# Interface edits in a nanobody designed against a winged helix-turn-helix regulator

The target was a winged helix-turn-helix transcriptional regulator from Myxococcia.

Target sequence: MSQKLITAPPSNDQILQMATRLRVLGEPLRLRLVHQLLQGEFNVTALSVQLGTTQPNISKHLKVLQQNGIVTRRTHKSSAFYGIADRSVVTLCDTVRTGLGISA

Starting nanobody, numbered sequentially along the chain: EVQLLESGGGLVQPGGSLRLSCAASGRTSSHGFWAWFRQAPGKERELVSEINSSGRTKYADSVKGRFTISRDNSKNTLYLQMNSLKPEDTAVYYCNALLGLSGKWREYWGQGTLVTVSS

All structures and binding outcomes were predicted by computer, and none was measured.

## 1. Phe33Thr

Phe33Thr, in CDR1, gave a far poorer predicted binder. The parent's Phe33 lay against target Ile84, Ala85, Asp86 and Arg87, a stretch probably too broad for threonine to cover. The variant could not be placed reliably on the target.

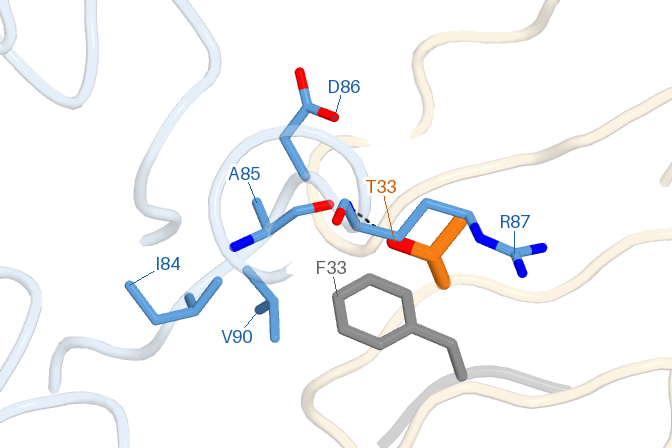
Phe33Thr, with the old side chain in gray, the new in orange, and target Ile84 to Arg87 and Val90 in blue. Here and below, any dashes link polar atoms that lie close in one sampled model; a bond that most other predictions lack is treated as absent in the text.

## 2. His31Asn

His31Asn, also in CDR1, was expected to leave affinity about the same and was not kept. His31 only grazed the target around Leu37, Gly40 and Ile84, and asparagine made no lasting contact, suggesting that the histidine contributed little.

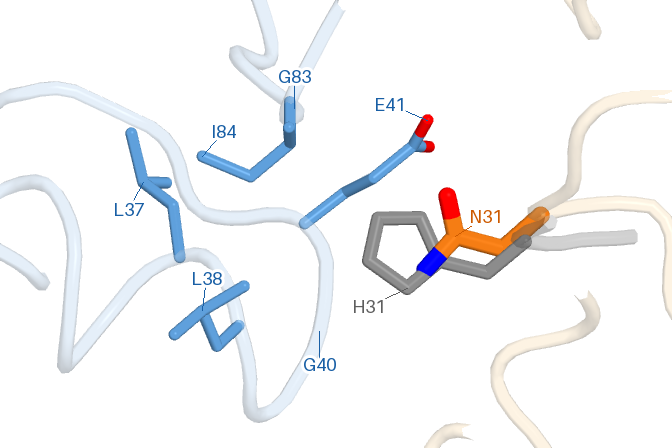
His31Asn beside target Leu37, Gly40, Glu41 and Ile84.

## 3. Phe33Tyr and Trp34Lys

The CDR1 edits Phe33Tyr and Trp34Lys were together expected to reduce affinity greatly. One added a hydroxyl to the ring covering target Ile84 to Arg87. The other replaced a tryptophan that scarcely reached Arg87 but may have supported the nanobody fold. With no dependable bound structure, either could have been responsible.

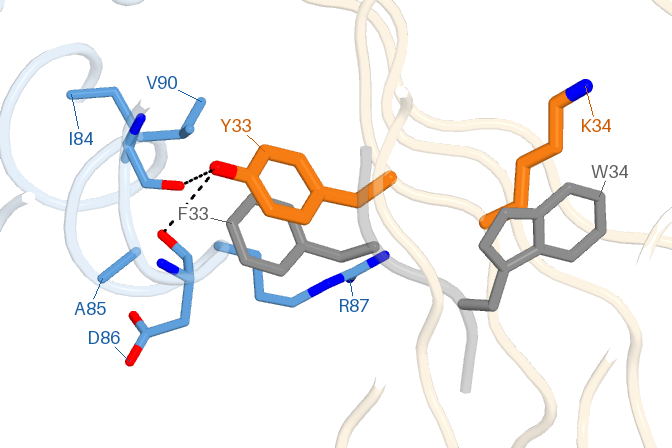
Phe33Tyr and Trp34Lys with target Ile84 to Arg87.

## 4. Glu50Tyr and Asn52Trp

Combining Glu50Tyr and Asn52Trp in CDR2 was expected to hurt binding severely. In the parent, Glu50 formed a salt bridge with target Arg87, and Asn52 hydrogen-bonded to the backbone of target Ala85. Bulky aromatics plausibly disrupted these polar pairings, although the variant's placement was uncertain.

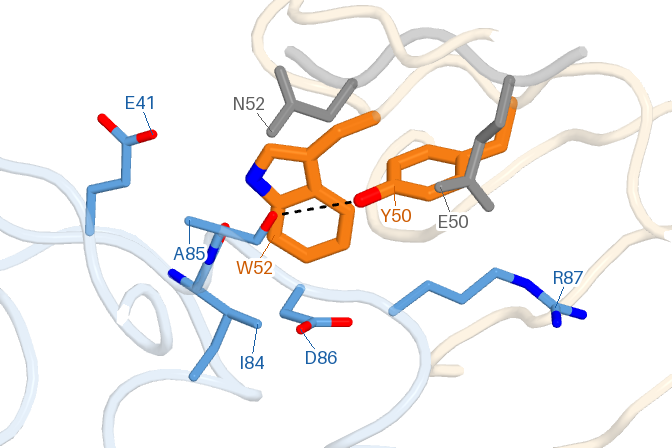
Glu50Tyr and Asn52Trp near target Ala85, Asp86 and Arg87.

## 5. His31Asp and Leu101Val

The variant carrying His31Asp in CDR1 and Leu101Val in CDR3 was a poorer predicted binder. Neither original residue had engaged the target firmly, and no reliable complex emerged to explain the decline. Repulsion between the new aspartate and target Glu41 was one possibility.

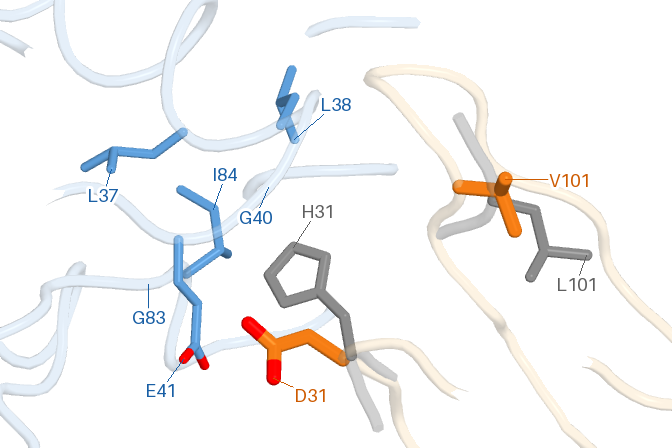
His31Asp and Leu101Val overlaid on the parent's pose, with target Leu38, Gly40 and Glu41.

## 6. Ser54Gln

Ser54Gln in CDR2 made little difference to predicted binding. Serine had brushed target Thr72, whereas glutamine rested against Thr72 and Arg74 and hydrogen-bonded to Glu41. The added contacts brought no evident benefit, and the starting design remained the parent.

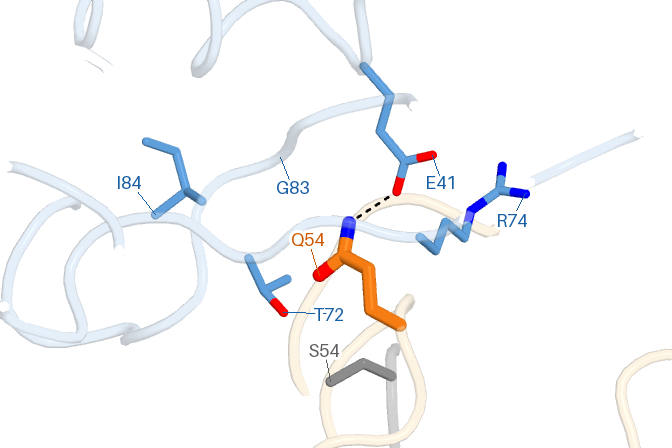
Ser54Gln with target Glu41, Thr72 and Arg74.

## 7. Phe33Tyr and Asn52Tyr

Pairing Phe33Tyr in CDR1 with Asn52Tyr in CDR2 produced a much poorer predicted binder. Both original residues met target Ala85, so larger side chains may have crowded that loop. The variant had no trustworthy binding geometry, and the edits' effects could not be separated.

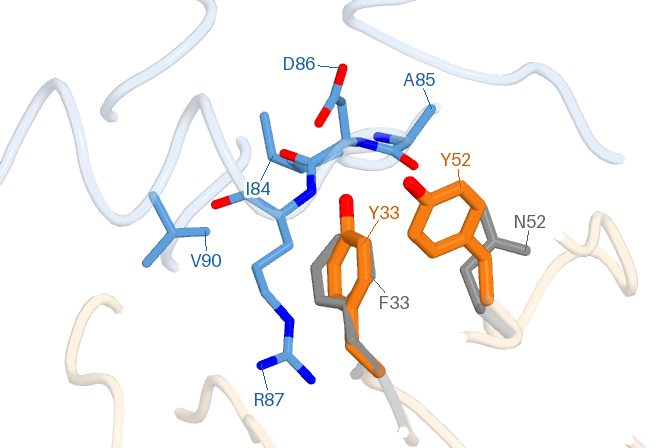
Phe33Tyr and Asn52Tyr overlaid on the parent's pose, with target Ile84 to Arg87.

## 8. His31Tyr and Trp105Phe

His31Tyr in CDR1 and Trp105Phe in CDR3 were together expected to enhance affinity greatly, and this variant became the parent. Unlike the loosely engaged histidine, Tyr31 hydrogen-bonded to the backbone of target Leu37 and Ile84 and lay over Gly40, Glu41 and Gly83. Glycines leave the main chain accessible, which probably suited a flat ring tipped with a hydroxyl.

Phe105 retained the packing against target Leu38 and Val90 but lacked tryptophan's hydrogen bond to the Leu38 backbone. Binder Ser53 and Ser54 also gained contacts with target Arg74 and Thr72, respectively. The contacts pointed toward Tyr31, but neither edit was tested alone.

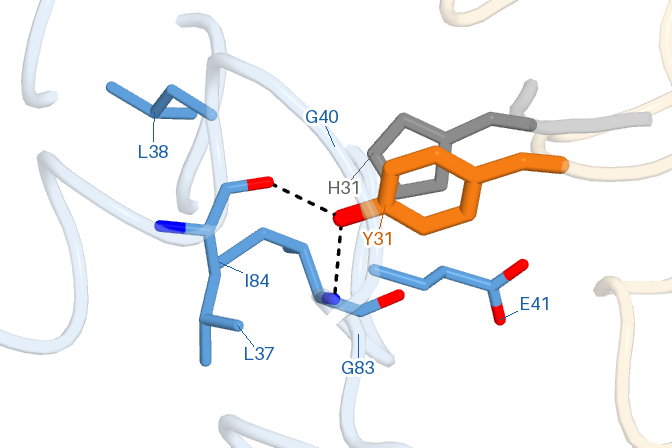
His31Tyr among target Leu37, Gly40, Glu41, Gly83 and Ile84.

## 9. Ser53Trp

Ser53Trp in CDR2 yielded a better predicted binder and was carried forward into the parent. Serine had leaned only on target Arg74. Tryptophan spread across Glu41 and the strand residues Thr72, Arg73, Arg74, Tyr82 and Gly83, hydrogen-bonding to the Ile84 backbone and, through its own backbone, to Arg74. This coverage apparently outweighed the lost bond between binder Ser54 and target Thr72.

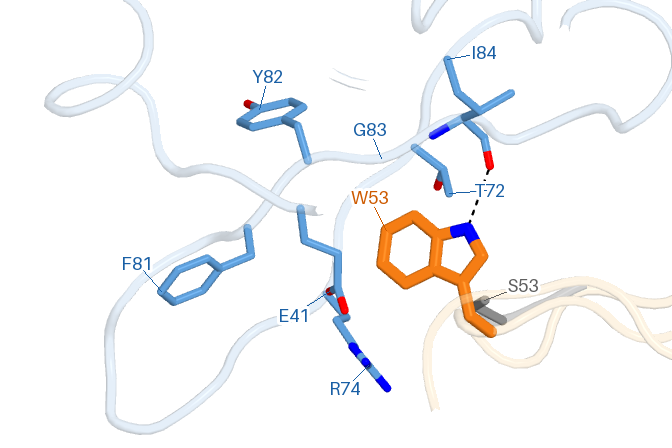
Ser53Trp with target Glu41, Thr72, Arg74 and Phe81 to Ile84.

## 10. Trp53Val

Trp53Val was expected to reduce affinity. Of the tryptophan's target partners, valine kept only Arg74, and new packing between binder Ser54 and target Thr72 did not compensate. The site seemed to need the indole's breadth or hydrogen bonding, beyond simple hydrophobicity.

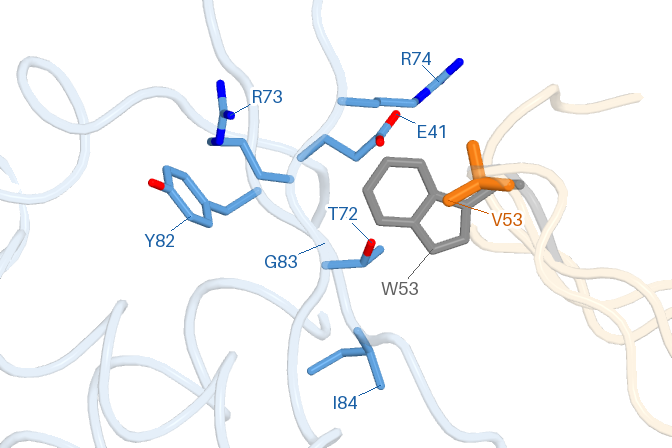
Trp53Val with target Thr72 to Arg74 and Tyr82 to Ile84.

## 11. Leu98Glu

In CDR3, Leu98Glu was expected to hurt binding. Leucine had rested against Arg87 and Val90 on a target helix. Glutamate gained a salt bridge to Arg87 but left Val90, and binder Glu50 lost its packing against Arg87. Because binder Glu50 and Glu107 already paired with that arginine, another charge was probably worth less than the nonpolar contact.

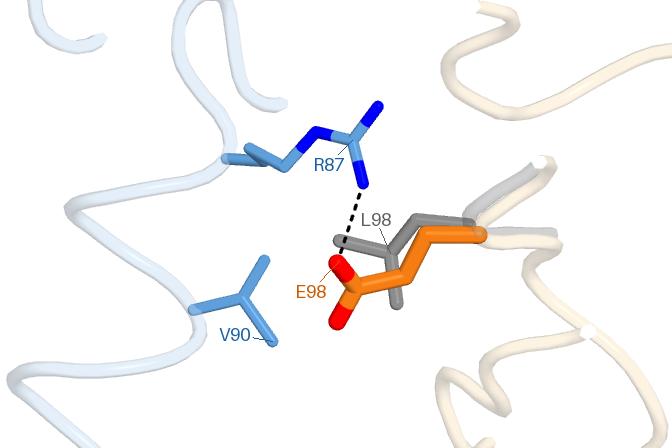
Leu98Glu beside target Arg87 and Val90.

## 12. Lys58Gly

With Lys58Gly in CDR2, the nanobody was a poorer predicted binder. The salt bridge to target Asp86 disappeared, as did packing between binder Glu50 and target Arg87. A new hydrogen bond from the backbone of binder Phe33 to Arg87 apparently could not offset these losses.

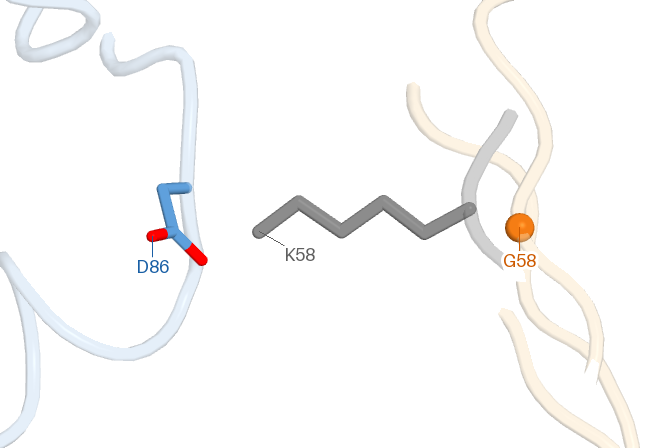
Lys58Gly opposite target Asp86.

## 13. Ser54Thr

Predicted affinity after Ser54Thr was essentially unchanged, and the parent was retained. Serine skimmed target Thr72 and Arg73, and threonine added only a faint contact with Arg74. Like the earlier glutamine, this suggested a tolerant position at the interface rim.

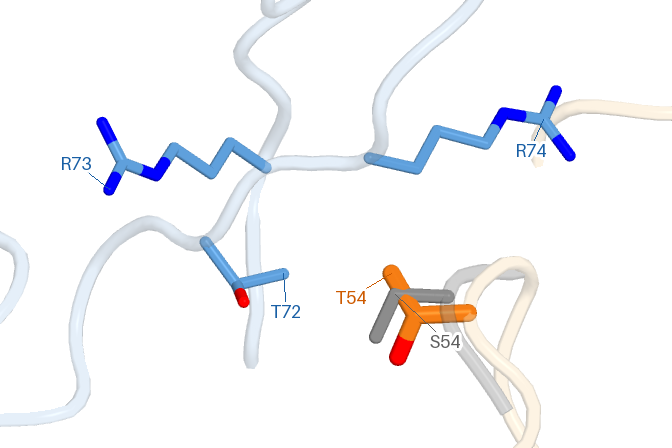
Ser54Thr near target Thr72, Arg73 and Arg74.

## 14. Phe105Ser

The CDR3 edit Phe105Ser was expected to reduce affinity. Serine traded the ring's packing against target Leu38 and Val90 for a hydrogen bond to Asp94, and binder Trp53 lost contact with target Arg73. Binder Leu101 took up the vacated nonpolar patch but seemed an incomplete substitute for the ring.

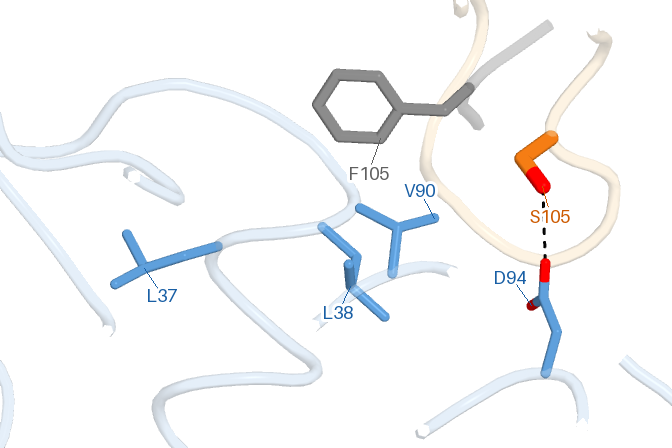
Phe105Ser with target Leu38, Val90 and Asp94.

## 15. Tyr31Arg

Tyr31Arg in CDR1 resulted in a far poorer predicted binder. Arginine still met target Gly40 and Glu41 and bonded to the Leu38 backbone, but gave up Gly83 and the backbone bonds to Leu37 and Ile84. Binder Trp53 also lost its packing against target Arg73 and its bond to Arg74. Tyrosine thus appeared both to anchor its own site and to help seat CDR2.

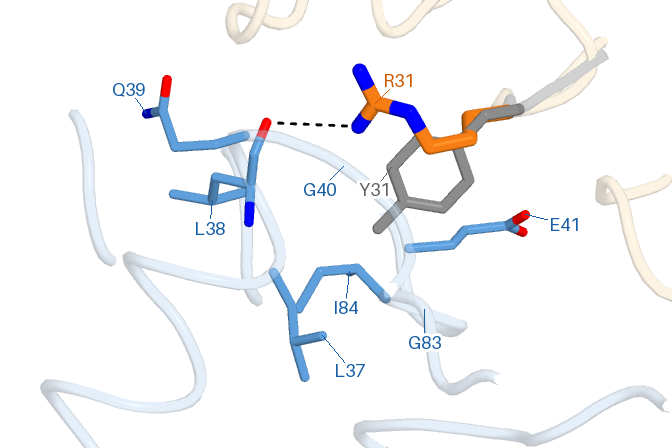
Tyr31Arg among target Leu37 to Glu41, Gly83 and Ile84.

## 16. Trp34Gln and Asn52Tyr

Together, Trp34Gln in CDR1 and Asn52Tyr in CDR2 were expected to hurt binding greatly. Binder position 34 remained marginal to the interface, while Tyr52 pressed against target Ala85 without asparagine's hydrogen bond. Binder Lys58 lost its salt bridge to target Asp86, and binder Trp53 its contact with target Arg73. Tyrosine may have displaced CDR2, though removing Trp34 could also have disturbed the fold.

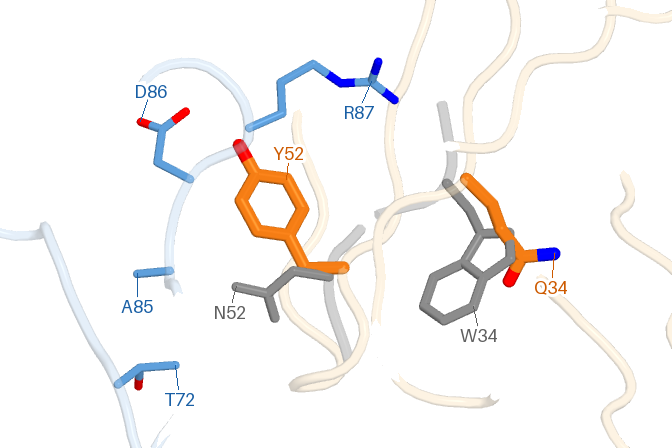
Asn52Tyr and Trp34Gln with target Thr72 and Ala85 to Arg87.

## 17. Arg56Val and Gly103Lys

Arg56Val in CDR2 with Gly103Lys in CDR3 gave a comparable predicted binder, and neither edit was kept. Valine dropped a glancing contact with target Thr72, while lysine settled against target Gln39, which glycine had hardly reached. The effects were presumably small or offsetting.

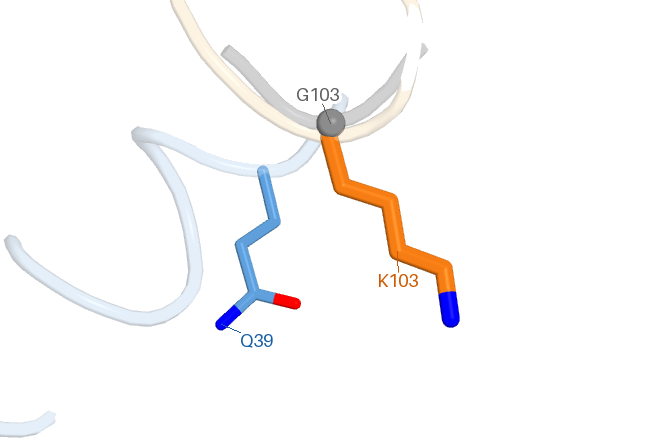
Gly103Lys beside target Gln39.

## 18. Tyr31Met and Phe105Met

Tyr31Met in CDR1 and Phe105Met in CDR3 were jointly expected to reduce affinity sharply. Both methionines preserved their predecessors' packing partners, but Met31 made no hydrogen bonds to target Leu37 and Ile84. Binder Trp53 again loosened from target Arg73 and Arg74. The resemblance to Tyr31Arg implicated the missing tyrosine, without excluding a cost from Phe105Met.

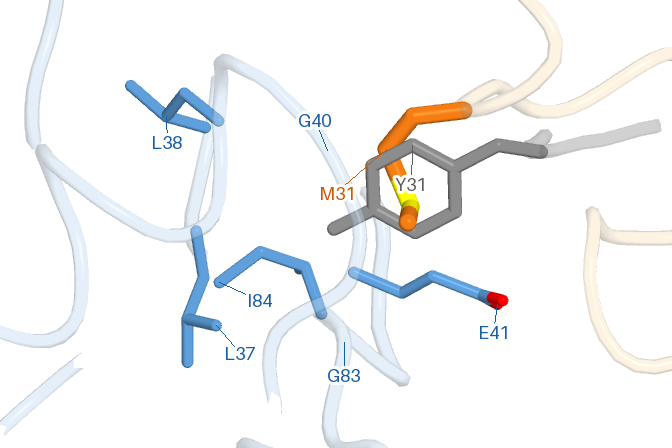
Tyr31Met with target Leu37, Gly40, Glu41, Gly83 and Ile84.

## Final design and target preferences

The best design was variant 9, carrying His31Tyr, Ser53Trp and Trp105Phe. It was a far better predicted binder than the starting nanobody, with a confidently modelled interface.

Final sequence: EVQLLESGGGLVQPGGSLRLSCAASGRTSSYGFWAWFRQAPGKERELVSEINWSGRTKYADSVKGRFTISRDNSKNTLYLQMNSLKPEDTAVYYCNALLGLSGKFREYWGQGTLVTVSS

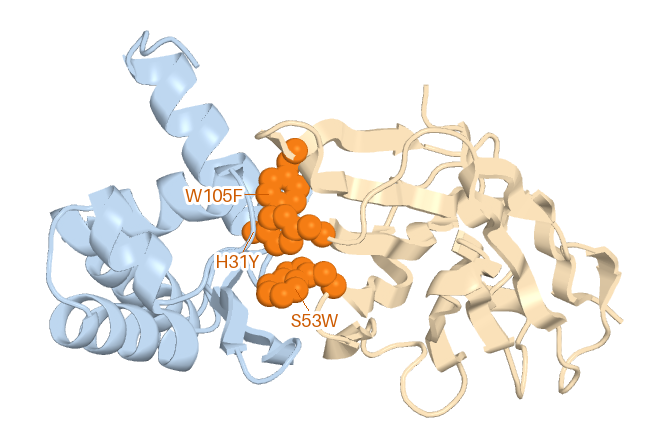
The final complex, with the target in pale blue, the binder in pale orange and side chains differing from the start as orange spheres.

The predictions favored aromatic side chains across much of this surface. These were tyrosine at binder position 31, bonding to the target backbone beside Gly40 and Gly83; tryptophan at 53, covering the target strands; phenylalanine at 33, over target Ile84 to Arg87; and a nonpolar ring at 105, against target Leu38 and Val90. They also favored keeping binder Leu98 against target Val90 and binder Lys58 opposite target Asp86. Binder Glu50, Asn96 and Glu107 supplied polar partners for target Arg87, and binder Asn52 for the Ala85 backbone, although none was edited alone.

Binder positions 54, 56 and 103 tolerated the edits tried, without predicted gain. The predictions disfavored shrinking the aromatic anchors, replacing Tyr31, and exchanging nonpolar contact with target Val90 for polar bonds. They also disfavored every variant with a bulky aromatic at binder position 52 or tyrosine at 33, though these arose only in paired edits.